Interviewer: The target is a chromate resistance protein ChrB domain-containing protein from Sphingomonadales.

Target sequence: MSRQEPAAALEPATLIGRTWVTRRGVHVDRIACSWLIRRFIDPQARFRFVDAKTHQPAPGELRFDMSDAEFTHEGDRCSFETLLLHSGFAEDPGLSAIAEIIHELDIADGKFGRPETAGVGAMLSGVCAAIDDDIERIARASDALDQFYAFFSDRKSSR

Starting binder: MTEKEKILKRLEKLFELFEIFTKVFIERVKNGGDKEKAIEDFKDFFPLFKLLAEYLLKQLEKQ

Computed backbone of the complex, before any changes:
Amino acid sequence: MSRQEPAAALEPATLIGRTWVTRRGVHVDRIACSWLIRRFIDPQARFRFVDAKTHQPAPGELRFDMSDAEFTHEGDRCSFETLLLHSGFAEDPGLSAIAEIIHELDIADGKFGRPETAGVGAMLSGVCAAIDDDIERIARASDALDQFYAFFSDRKSSR
Amino acid sequence: MTEKEKILKRLEKLFELFEIFTKVFIERVKNGGDKEKAIEDFKDFFPLFKLLAEYLLKQLEKQ
Repeated sequence: MSRQEPAAALEPATLIGRTWVTRRGVHVDRIACSWLIRRFIDPQARFRFVDAKTHQPAPGELRFDMSDAEFTHEGDRCSFETLLLHSGFAEDPGLSAIAEIIHELDIADGKFGRPETAGVGAMLSGVCAAIDDDIERIARASDALDQFYAFFSDRKSSR
Repeated sequence: MTEKEKILKRLEKLFELFEIFTKVFIERVKNGGDKEKAIEDFKDFFPLFKLLAEYLLKQLEKQ
């Protein structure tokens, strides 16, 4: 059977030591996915940013937020939510808060109503407006995502 | 390293994000084509920046 397996068939430990592939020109969902991968799943993760039209899957590579990816939109979930669910971090309240924000920024279905959503969108879009290189976008946006994570993880934060 | 040093580094990074956003904002306003969108984006950006800065200052007070 050569069909790509769904993300649910992959055990979290098998996600380490991989090259992660997505479409070049990363924006909000792919940036957030990249941050989740490097910070929580595999600090040694390598990334390839490809042209979806010409990309050929290689053995051992994992794909996210692209056609036929192991970690992509699933039902009413964005790719970040799918990745969070199948990586074993779905119970982390800081990551859950970020997932709700990324969901609304990517899908815009009104499912979540976090007041920080517009600001997070503006911050991440500003990074993308200032920087063209995908690796650099992810690095600068990761500084912002680290701030959001620290803020949302601390139940004592009052604003 | 120390909790204080972590907080100060986070503040530094937050102000770097503000600088990036400000440069983009100024460029969009100068070029005329996206002024109203640029202003809306700044209005969305600034309350979150303030919230994060206040959070970090509160954490610093505990050190």

Designer: All structures and binding effects here are predicted from computer models, not measured.

Interviewer: Could the binder mutations L48V and L52N weaken the interaction?

Designer: Yes, the prediction is much weaker binding. V48 no longer reaches the target's V120. N52 hydrogen-bonds to target Q147 but gives up leucine's contacts with M123 and F151. A polar amide probably suits this greasy patch poorly, though the mutations' effects can't be separated.

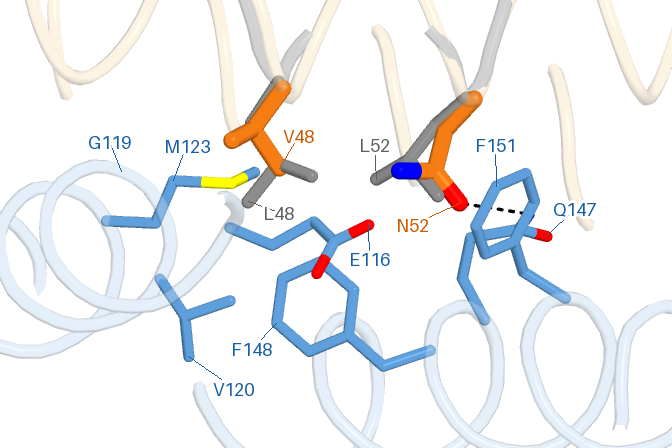
L48V and L52N near target V120, M123, Q147 and F151, with old side chains gray, new ones orange and target residues blue. Dashes in these pictures mark polar contacts in a single prediction; some don't hold up in repeat predictions, and the text doesn't count them.

Interviewer: Weaker or stronger: the starting binder with L17H, E54I, Y55I and K62R?

Designer: Far weaker, as modelled, with no reliable binding arrangement. L17 originally rests on target A144, and Y55 on A150, F151 and D154, while E54 and K62 have no stable partners. Losing the leucine or the ring may be responsible, but there are no trustworthy new contacts to check.

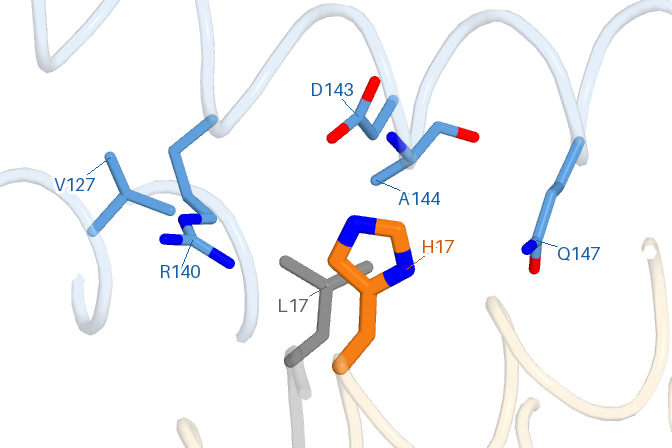
L17H with target R140, D143 and A144.

Interviewer: Tell me plainly whether F21N, L48V, Y55F and K58R help or harm binding.

Designer: They help, by prediction, and this becomes the current lead. F55 loses tyrosine's hydrogen bond to target D154 but keeps its packing and adds S157, which R58 also grazes. N21 only brushes target A122, where phenylalanine packed, and V48 lets go of V120 and M123. These contacts don't explain the gain, but valine is evidently acceptable at 48.

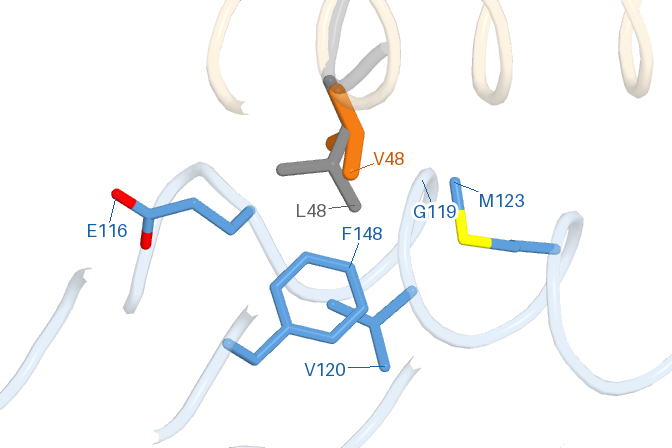
L48V with target E116, G119, V120, M123 and F148.

Interviewer: Can you tell me whether F55I and L56D damage the current lead's interface?

Designer: Yes, predicted binding suffers badly. The F55 ring spans target A150, F151, D154 and S157, whereas isoleucine reaches only F151. D56 turns a faint touch on target Q147 into a hydrogen bond, apparently too little to replace that broad surface.

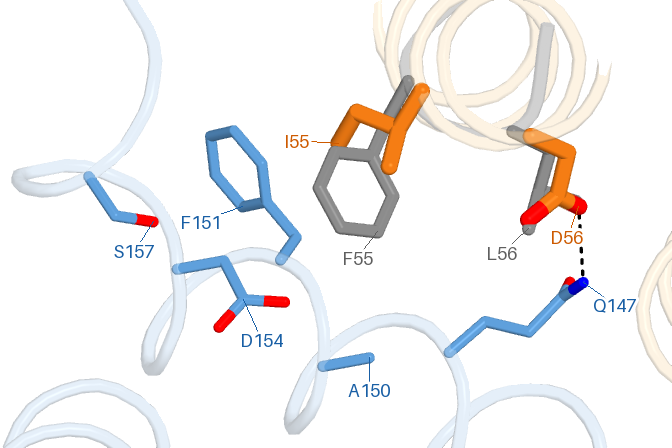
F55I and L56D with target Q147, A150, F151, D154 and S157.

Interviewer: Could N21Q and D44L weaken the interaction?

Designer: Unlikely; predicted binding stays similar, so the current lead stands. The longer Q21 hydrogen-bonds to the target backbone at A122 and M123, and L44 lies against A118 as aspartate did. Extra hydrogen bonds needn't pay, since polar groups must shed water to form them.

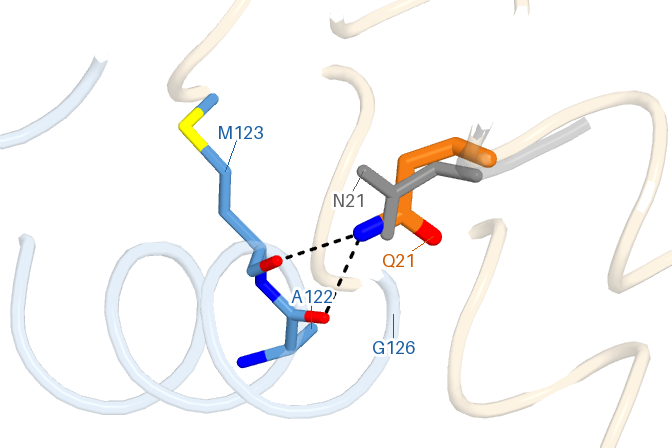
N21Q with target A122, M123 and G126.

Interviewer: Weaker or stronger with R10W and L56N?

Designer: Stronger in the prediction, and both carry into the current lead. W10 keeps arginine's packing and backbone hydrogen bond with target Q147, and its broad ring also covers D146 and A150. N56 hydrogen-bonds to Q147, which leucine scarcely reached. Either could contribute, even as binder L52 slips off target F151.

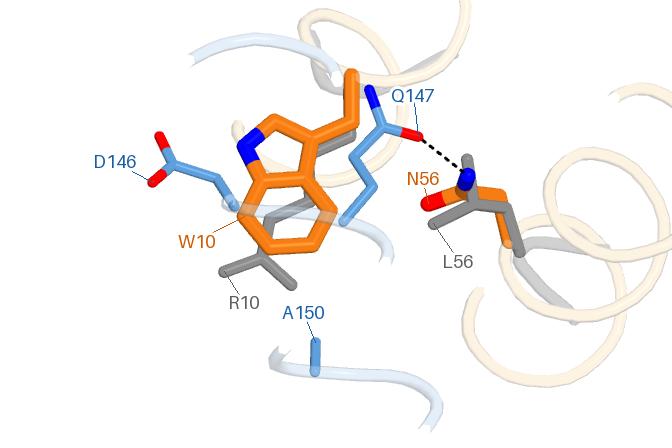
R10W and L56N with target D146, Q147 and A150.

Interviewer: Do K13R, L14R, L52I and R58Q help or harm?

Designer: They harm predicted binding. R13 preserves the salt bridge to target D143, R14 gains a hydrogen bond to Q147, and I52 adds F151. However, Q58 loses the hydrogen bond that R58 makes to target S157 in the current lead. That loss, or a poorer fit for branched isoleucine, may outweigh the gains.

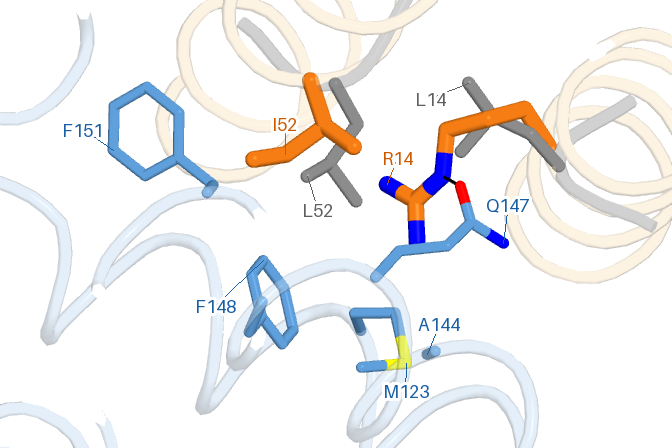
L52I and L14R with target M123, Q147, F148 and F151.

Interviewer: Would L14I, I20Q, V48L and L52F damage the interface?

Designer: Yes, binding is expected to suffer greatly. I14 remains marginal, and Q20 settles against target A130. L48 trades target E116 for V120, while F52 trades Q147 for F151. Binder R58 also loses its hydrogen bond. Perhaps the larger side chains disturb how the second helix sits.

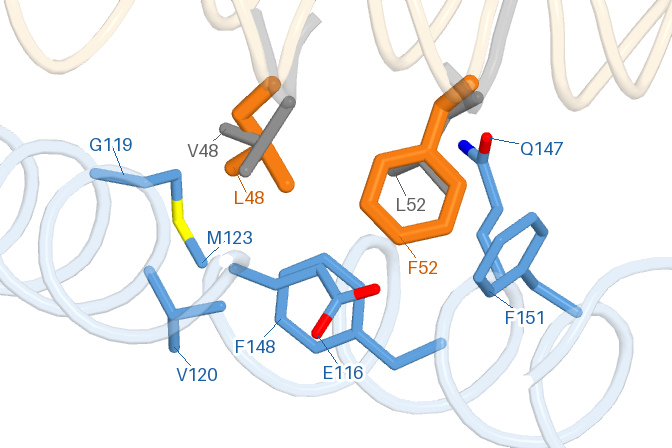
V48L and L52F with target E116, V120, Q147, F148 and F151.

Interviewer: Could L17K, N21M, F45W and Q59W weaken the interaction?

Designer: Yes, severely in the model. The binder shifts, and none of the new residues holds a lasting contact. Previously, L17 lay on target D143 and A144, and F45 on M123, while N21 and Q59 were peripheral. Charge at 17 or extra bulk at 45 could plausibly unseat it.

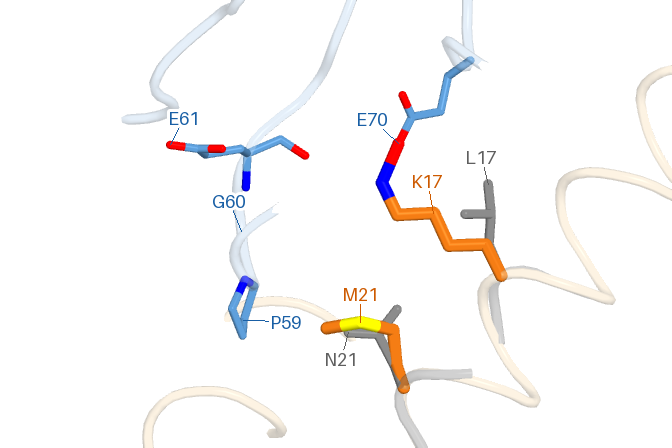
L17K and N21M, with the old binder overlaid on the new pose and target P59, G60, E61 and E70 drawn.

Interviewer: Weaker or stronger with K13E, V24E, V48I and F55L?

Designer: Much weaker, by prediction. E13 replaces the salt bridge to target D143 with like charges side by side. E24 loses valine's contacts with target G126 and A130, and L55 falls short of D154 and S157. I48 adds target V120 and M123, but repulsion and lost packing elsewhere probably dominate.

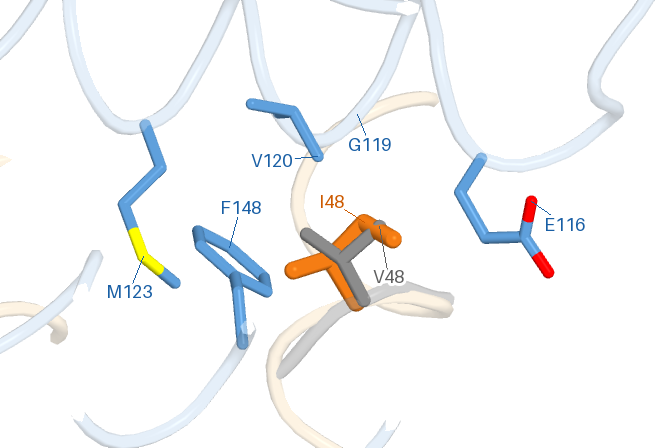
V48I with target E116, G119, V120, M123 and F148.

Interviewer: Tell me plainly whether L51E and L52F help or harm.

Designer: They do considerable harm to modelled binding. E51 still touches target F151 but brings a negative charge near E116, a likely penalty. F52 picks up target M123 and F151 while leaving Q147, and binder V48 loses target F148, suggesting the ring disturbs its neighbours.

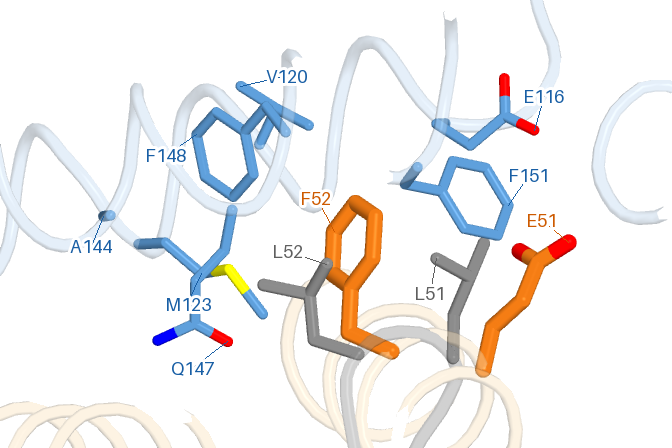
L52F and L51E with target E116, M123, Q147, F148 and F151.

Interviewer: Can you tell me whether F45Y and V48Y damage the interface?

Designer: Yes, predicted binding drops sharply. Y45 moves from target M123 to A122. Y48 keeps valine's partners and hydrogen-bonds to the backbone of target P115, but binder R58 loses S157. A large ring facing the target's G119 may keep the helices from sitting close.

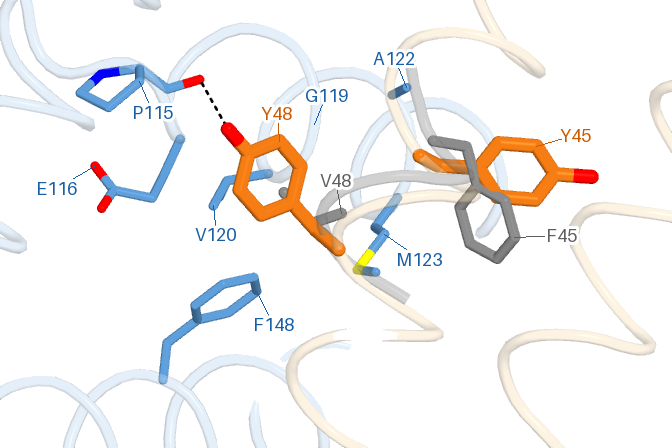
V48Y and F45Y with target P115, G119, A122 and M123.

Interviewer: Could W10R, E40K, P47A and R58K weaken the interaction?

Designer: Unlikely; modelled binding is about the same, and the current lead stays. R10 retains target Q147 and A150 but not D146. Positions 40 and 47 have no stable partners before or after. K58 drops the bond to target S157, and binder K13 loses its salt bridge. So neither interaction, nor tryptophan at 10, looks indispensable.

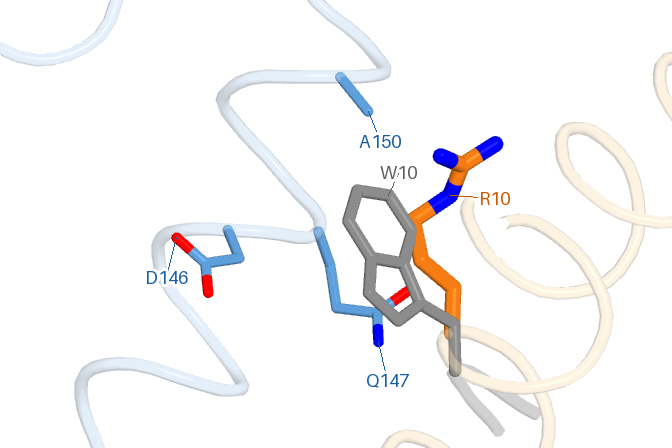
W10R with target D146, Q147 and A150.

Interviewer: Weaker or stronger with L51F and R58S?

Designer: Far weaker, the model says. F51 extends beyond target F151 to E116 and F148, while binder V48 loses E116. S58 no longer holds target S157. Since K58 lost that bond without evident cost, I suspect the larger ring at 51, though it isn't tested alone.

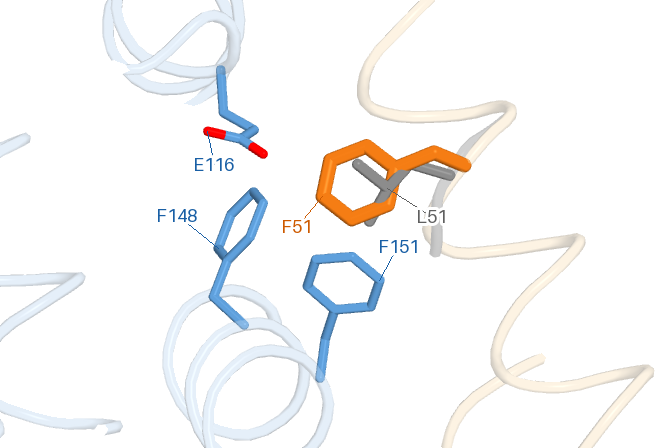
L51F with target E116, F148 and F151.

Interviewer: Do L14A, I20F, D44R and L51S help or harm?

Designer: They harm predicted binding substantially. A14 stays marginal, and R44 keeps target A118. F20 packs against target V127, A130, I131 and R140, where isoleucine made only glancing contact, but binder V24 loses A130. S51 still meets target F151, with much less nonpolar surface. Crowding at 20 or poorer packing at 51 could explain it.

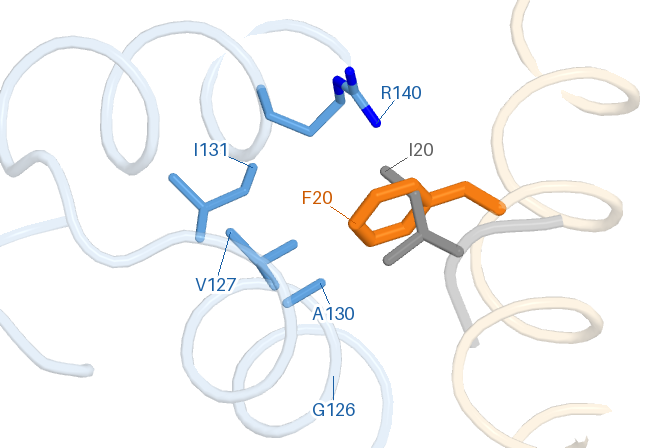
I20F with target V127, A130, I131 and R140.

Interviewer: Would V48S, L51Y, L52M and N56T damage the interface?

Designer: Yes, predicted binding falls steeply, and no dependable bound structure emerges. These replace the nonpolar cluster against target G119, F148 and F151, along with the asparagine bonded to Q147. Without credible new contacts, I can't single out a cause.

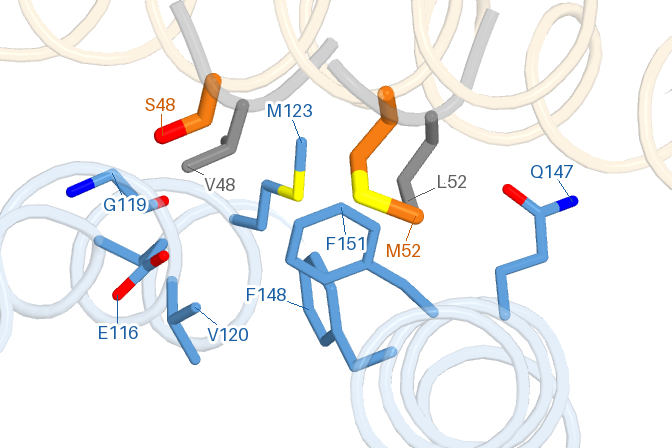
V48S and L52M with target G119, Q147, F148 and F151.

Interviewer: Which design comes out best overall?

Designer: The one from step six, carrying R10W, F21N, L48V, Y55F, L56N and K58R. Its interface is confidently modelled, and its predicted binding is far better than the starting binder's.

Final binder: MTEKEKILKWLEKLFELFEINTKVFIERVKNGGDKEKAIEDFKDFFPVFKLLAEFNLRQLEKQ

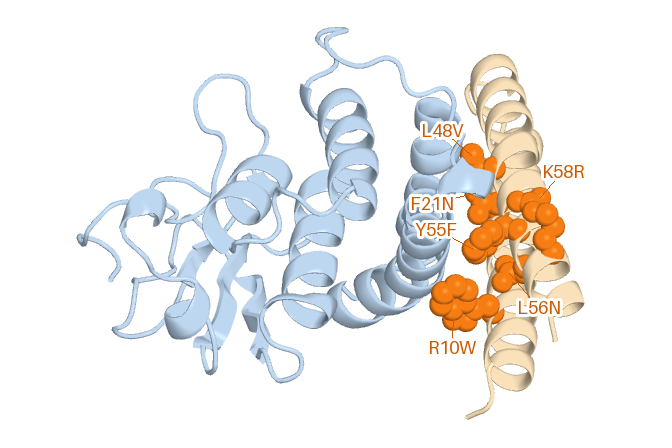
The final complex, with the target pale blue, the binder pale orange and side chains that differ from the start as orange spheres.

Interviewer: What does this target want from a binder?

Designer: The predictions favor closely fitted nonpolar side chains on the second helix: F45 against target M123, compact V48 against G119 and F148, L51 against F151, and L52 against Q147 and F148. Every design replacing either leucine fares worse. Position 55 seems to want an aromatic ring spanning target A150 to D154, with neutral N56 beside it bonding to Q147.

On the first helix, they favor nonpolar L17 and V24 against target A144 and A130, tryptophan or arginine at 10, and a positive residue at 13 facing D143. Positions 21 and 44 look more tolerant.

Avoid acidic residues facing target D143 or E116, rings at 48, 51 or 52, and sacrificing packing for a hydrogen bond. Because mutations always come in groups here, each single-position preference remains an inference.